# Designing a nanobody against a Bacillota RNA-binding protein

A leucine on an exposed strand, its side chain lying beside a helix, marks the centre of this site on the RNA-binding protein SAMN04488025_12223 from Bacillota. The binder is a 126-residue nanobody.

Target sequence: MSYEKVKEAKSLLIGTKQTKKAIEQGKVQEVVVAQDADQHVISPVISMCRNRGIAVTYVDSMKELGKACGIEVGAATAAILKE

Starting binder: EVQLLESGGGLVQPGGSLRLSCAASGFTFSNHFMSWVRQAPGKGPEWVSGISWFDDGTYYADSVQGRFTISRDNSKNTLYLQMNSLRAEDTAVYYCARASVIVFNGYLARARVESRGQGTLVTVSS

Co-folded model of the target and the binder:
Amino acid sequence: MSYEKVKEAKSLLIGTKQTKKAIEQGKVQEVVVAQDADQHVISPVISMCRNRGIAVTYVDSMKELGKACGIEVGAATAAILKE
Amino acid sequence: EVQLLESGGGLVQPGGSLRLSCAASGFTFSNHFMSWVRQAPGKGPEWVSGISWFDDGTYYADSVQGRFTISRDNSKNTLYLQMNSLRAEDTAVYYCARASVIVFNGYLARARVESRGQGTLVTVSS
């Protein structure tokens, strides 16, 4: 499991609503998902990624994912955008 | 290879309007958050406005909210800033910028300038 992809990314979307929009627009390279997040929050995002061939990386902690994203709160998902 | 060329600056009286343009090349314009940054004489840079590339999101500094409107035309690789109700404190060199961003639940948590052009001077004076 690797938080490095998130730390190295230049632009990130955090939050499922904006992530879904960006997936629909073909702007997402990869999504990182915290395994300790509520399954109702993350399952729709995972489903959309699988249906479109977008890579999903799992990490173990919402708290650590939020820290890696540079925000003051935990993150359930972080979308890494295409360059 | 990234090229950003601003135009549309000039001298205008207080209360007047200008429209700035930025021609972009050397990257996929439609894949990037774009911003305007300004630098007044003797001051540090100030972020002015930004615009999303995947939804309708537009973002403004408090100092310009309600007076300035950012827009883009991806078919022309062009970024715009409509500046209305101009004030003397708006006098600055205005830069078009490609930015990296963190968007959190629909708001802009961070914007960092990655590239900018040479700027266009806006002078608001009687």

Numbering is sequential along each chain, with no antibody scheme. All structures and outcomes here are computed predictions, unconfirmed by experiment.

That leucine, target L13, meets binder F54 from CDR2 and V103 from CDR3. CDR3 pairs backbone to backbone with target L12 and I14, while CDR1 reaches target K27. Each mutant is made from, and compared with, the best design so far: the incumbent.

## 1. S30→F and G106→Y

Would these mutations hurt how the binder sticks to the target?

Yes, they are predicted to hurt badly. In CDR1, S30 has a backbone hydrogen bond with target K27, and in CDR3, G106 grazes target Q18. Two aromatic rings may crowd these spots, but the mutant cannot be placed reliably.

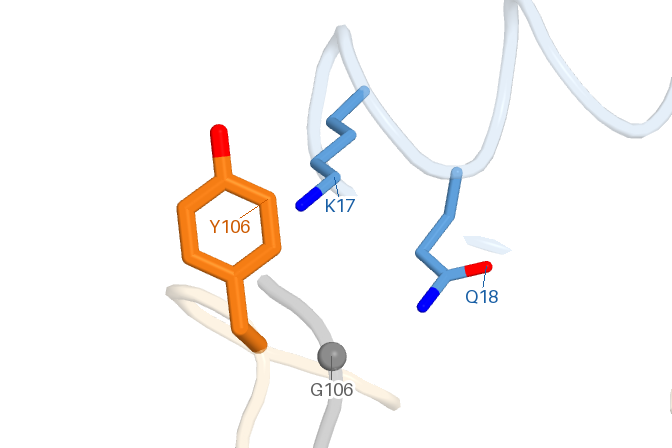
G106→Y near target K17 and Q18, with the old side chain gray, the new one orange and target residues blue. Dashes in these pictures mark polar contacts in a single prediction; the text follows the consensus of the predictions, so the two can differ.

## 2. D55→F and I102→M

Is this mutant expected to keep, gain or lose binding?

It is likely to lose a great deal. Binder D55 lies against target K21, and binder I102 skims target L12, I14, C69 and I71. Removing an acid beside a lysine could be costly, though the new arrangement is too uncertain to tell.

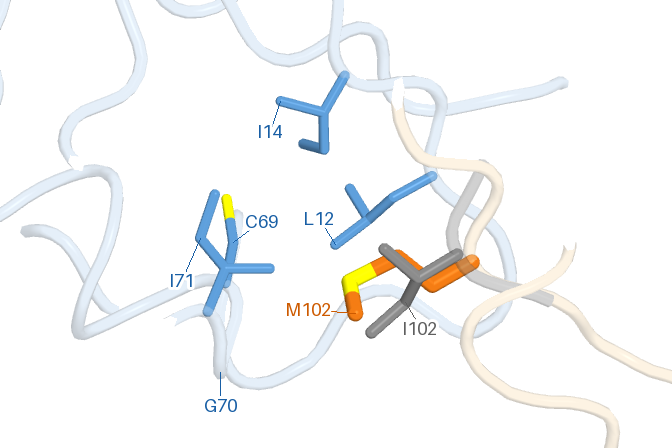
I102→M beside target L12, I14, C69 and I71.

## 3. D55→Y and G106→L

Is it correct that this mutant outperforms the incumbent?

No, it is predicted to underperform severely, with no dependable binding geometry. The charge beside target K21 disappears again, and leucine may lack the room or backbone freedom that glycine has near target Q18.

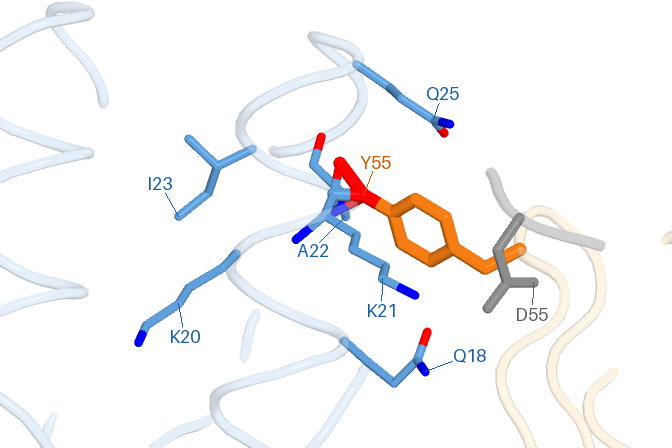
D55→Y near target Q18, K21, A22 and Q25.

## 4. N31→Q and F54→L

Do these mutations damage the interface?

Yes, predicted binding suffers greatly. N31 in CDR1 hydrogen-bonds to target K27, while binder F54 nestles among target L13, Q18, K21 and A22. A longer amide could misalign and leucine could underfill the ring's place, but no trustworthy structure settles this.

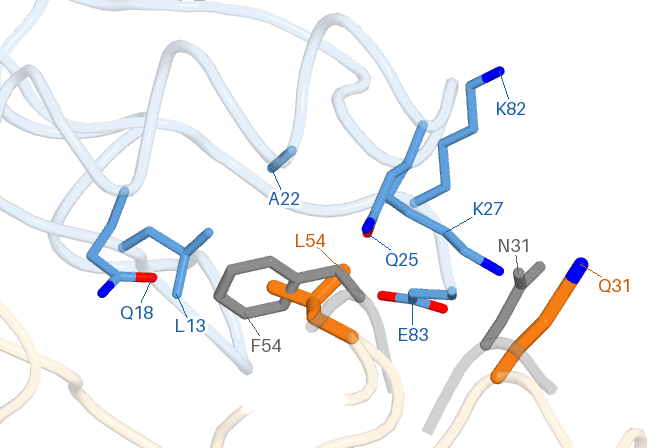
F54→L and N31→Q with target L13, Q18, A22 and K27.

## 5. S30→Y and R110→W

How would you describe this pair's impact on binding?

Strongly negative, the prediction says, and the mutant's position is unresolved. In the incumbent, R110 of CDR3 hydrogen-bonds to the backbone of target K10. Rigid tryptophan may not match that reach, and tyrosine may fit poorly beside target K27.

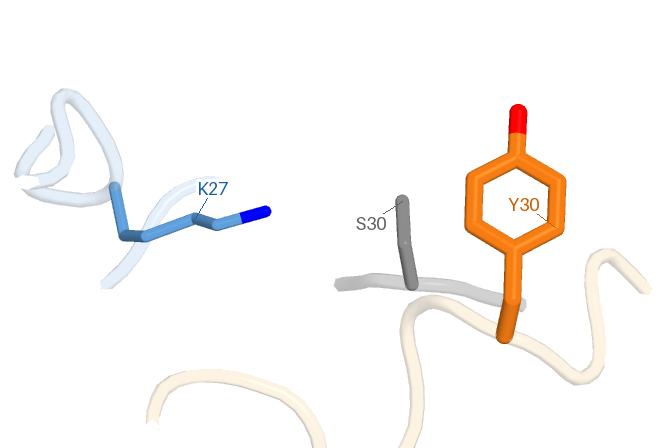
S30→Y beside target K27.

## 6. N31→T and F104→D

With these mutations, would the binder hold on more firmly?

No, it is expected to hold far less firmly, and no convincing complex emerges. F104 in CDR3 covers target I14, I71 and V73. Burying a charge on that greasy patch is probably costly, although threonine may also miss the bond to target K27.

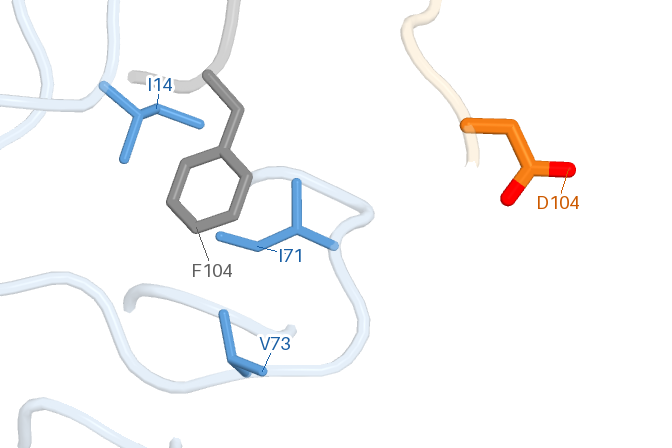
F104→D laid onto the incumbent's pose, with target I14, I71 and V73.

## 7. S100→E and N105→Q

Would these two CDR3 mutations hurt binding?

Yes, a large loss is predicted. Binder S100 rests against target K10, and binder N105 pairs with the backbone of target I14. Glutamate might seem suited to lysine, and glutamine keeps the same backbone groups, so these contacts do not explain why the mutant finds no settled placement.

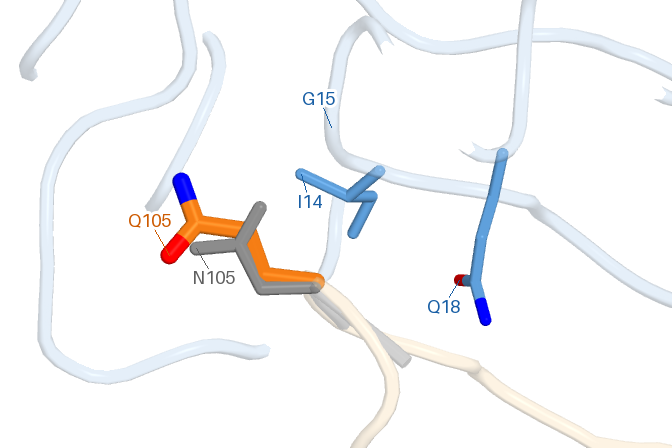
N105→Q near target I14, G15 and Q18.

## 8. S30→Q and F54→A

Should this mutant keep, gain or lose binding?

It is expected to lose heavily, leaving the starting design as incumbent. Alanine removes the ring between target L13 and the helix, plausibly leaving a gap. With the docking uncertain, glutamine near target K27 may share the blame.

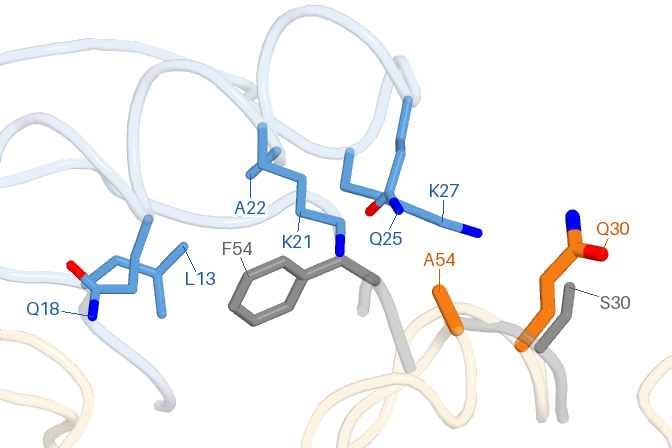
F54→A and S30→Q with target L13, Q18, A22 and K27.

## 9. S100→N and V103→I

Is it fair to say this mutant outperforms the incumbent?

Yes, it is predicted to bind better, and both mutations carry forward. Binder N100 still meets target K10, while binder I103 keeps the backbone bonds to target L12 and I14 and leans on L13. The partners are unchanged, so a snugger fit from slightly larger side chains is only an inference.

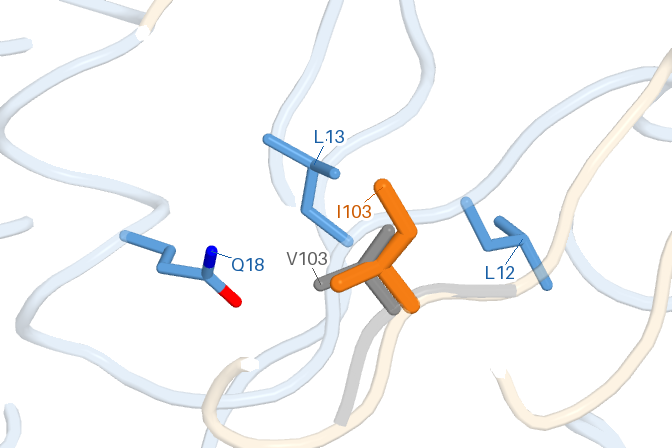
V103→I beside target L12, L13 and Q18.

## 10. F54→E and G106→T

Does this pair damage the interface?

Yes, modelled binding suffers severely, and the orientation becomes unreliable. The incumbent's F54 now also reaches target K27, and its G106 has a backbone hydrogen bond with target Q18. Glutamate probably suits target L13 poorly, and branched threonine may distort CDR3.

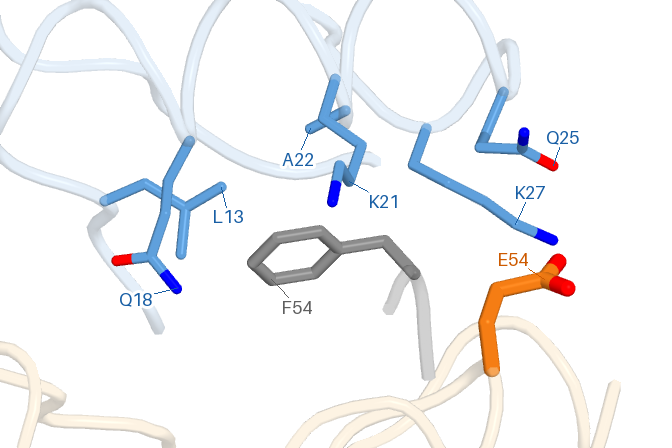
F54→E laid onto the incumbent's pose, with target L13, Q18, K21 and K27.

## 11. A109→V and E114→D

What impact do these CDR3 mutations have on binding?

A positive one is predicted, and this mutant becomes the incumbent. Binder V109 brushes target G70 and I71, where alanine had no lasting contact, while the shorter D114 gives up the salt bridge to target K10. Added nonpolar contact may outweigh that ion pair, but neither mutation is tested alone.

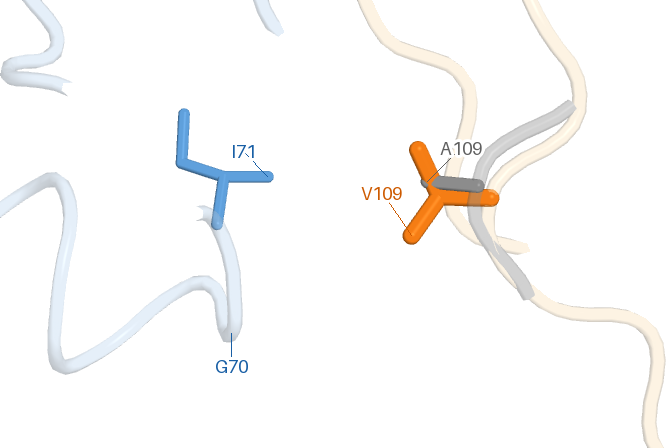
A109→V beside target G70 and I71.

## 12. H32→Y and N100→S

Would these mutations give the binder a firmer hold?

No, a weaker one is expected. Y32 in CDR1 makes fuller contact with target E83 than histidine does, and the restored binder S100 still meets target K10. Serine may fit less snugly, but the contacts offer no clear cause.

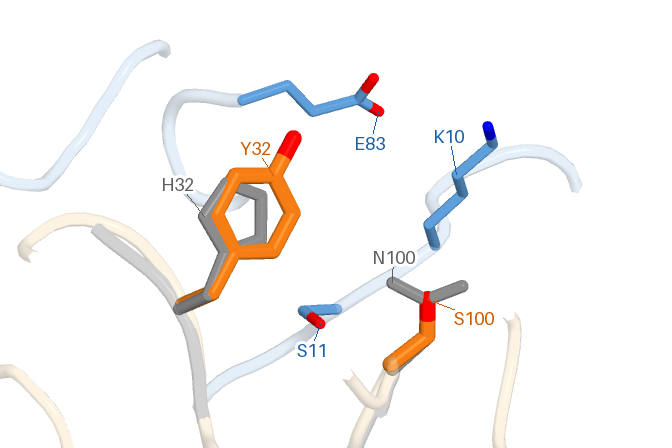
N100→S and H32→Y with target K10, S11 and E83.

## 13. N31→W and N100→D

Would this pair hurt how the binder sticks?

Yes, it is predicted to hurt. Binder W31 lies against target K27 and K82 but lacks asparagine's hydrogen bond to K27, possibly a poor trade. Binder D100 stays beside target K10, yet any charge attraction fails to rescue the mutant.

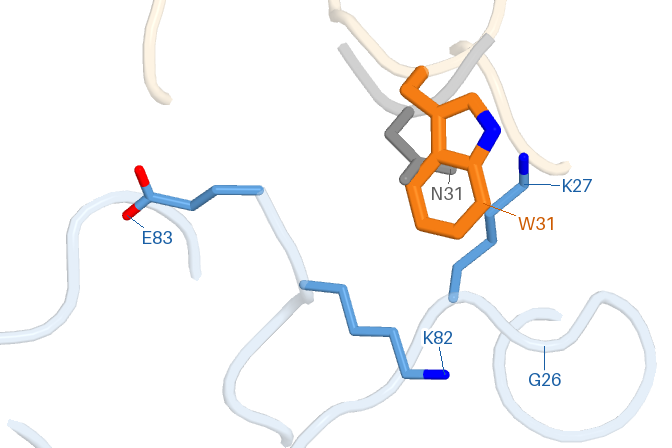
N31→W near target K27, K82 and E83.

## 14. F54→Y and F104→M

Is binding expected to hold, rise or fall?

It is expected to fall. Binder Y54 keeps target L13, Q18 and A22 but loses K21 and K27, perhaps because its hydroxyl shifts the ring. Binder M104 still reaches target I14, I71 and V73, though a flexible chain may cover them less well.

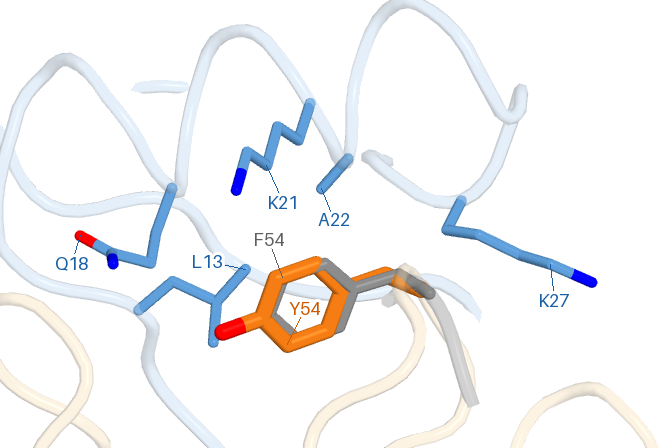
F54→Y among target L13, Q18, K21, A22 and K27.

## 15. S30→Q and F104→I

Does this mutant outperform the incumbent?

No, its predicted binding is far worse. Binder Q30 loses the backbone bond with target K27, and binder I104 no longer reaches target V73. Contacts of binder I102 with target L12 and binder R110 with target K10 also vanish, suggesting that CDR3 loosens more widely.

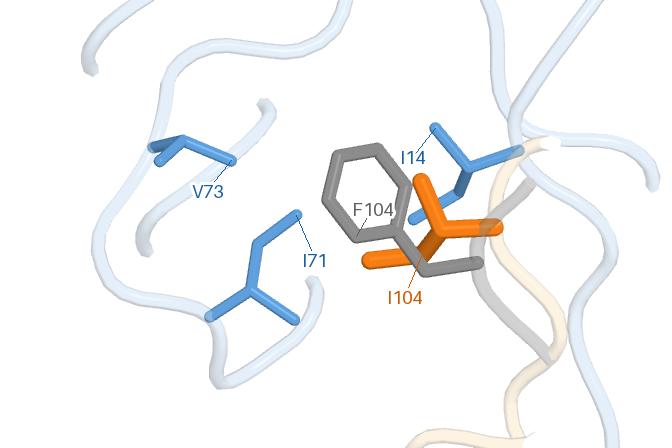
F104→I beside target I14, I71 and V73.

## 16. W53→Q and G57→A

Do these CDR2 mutations damage the interface?

No, they are predicted to benefit binding, and both are kept. Binder Q53 only skims target K27 and L81, where tryptophan sat closely, and binder position 57 has no steady contact either way. Binder N31 trades its hydrogen bond to target K27 for contact with K82 and E83, and binder H32 settles against E83. Removing the bulky ring may let CDR1 approach the target's C-terminus.

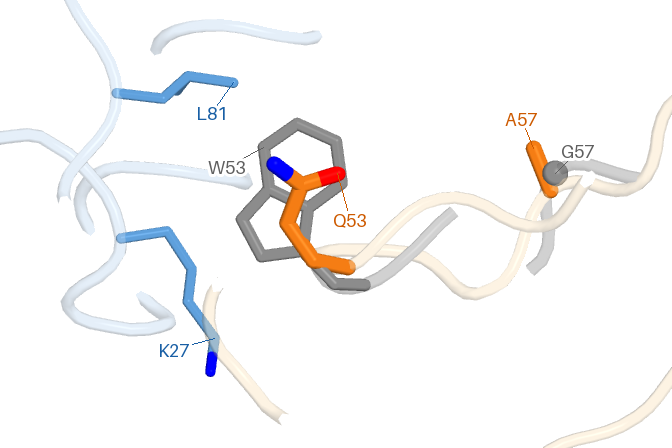
W53→Q and G57→A with target K27 and L81.

## 17. Q53→L and A99→V

How does this pair affect binding?

Very negatively, according to the prediction. Binder L53 gains a backbone hydrogen bond with target K27, and V99 in CDR3, like alanine, only grazes target S11. However, binder N31 loses target K82 and E83, including a hydrogen bond to the E83 backbone, which may explain the decline.

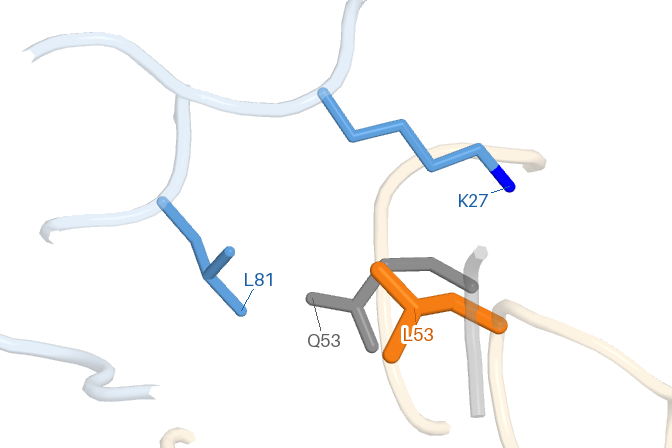
Q53→L beside target K27 and L81.

## The resulting design

Mutant 16 is the best overall, with far better predicted binding than the start. It carries W53→Q, G57→A, S100→N, V103→I, A109→V and E114→D.

Final binder: EVQLLESGGGLVQPGGSLRLSCAASGFTFSNHFMSWVRQAPGKGPEWVSGISQFDDATYYADSVQGRFTISRDNSKNTLYLQMNSLRAEDTAVYYCARANVIIFNGYLVRARVDSRGQGTLVTVSS

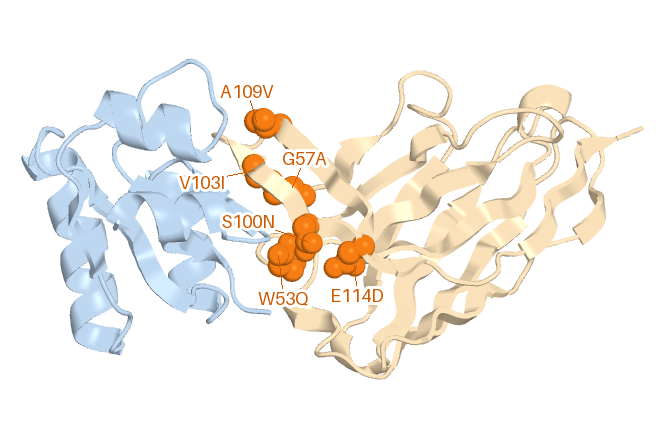
The final complex, with the target pale blue, the binder pale orange and side chains that differ from the start as orange spheres.

## What this target wants

The predictions favor a CDR3 whose V101, I103 and N105 pair with the backbone of target L12 and I14. Two binder phenylalanines flank that strand: F54 against target L13 and the helix, and F104 over target I14, I71 and V73.

They also favor glycine at binder 106 beside target Q18, a small hydrophobe at 109 against target I71, and binder N100 and R110 at target K10. Modest polar side chains suit the rim: binder S30 by target K27, N31 and H32 by target E83, D55 bonded to target Q18, and glutamine at binder 53. The salt bridge from binder 114 appears dispensable.

The predictions argue against replacing either phenylalanine, enlarging binder positions 30 or 106, or putting an aromatic at 55 or an acid at 100. Because every mutation comes paired with another, each single-position preference remains an inference.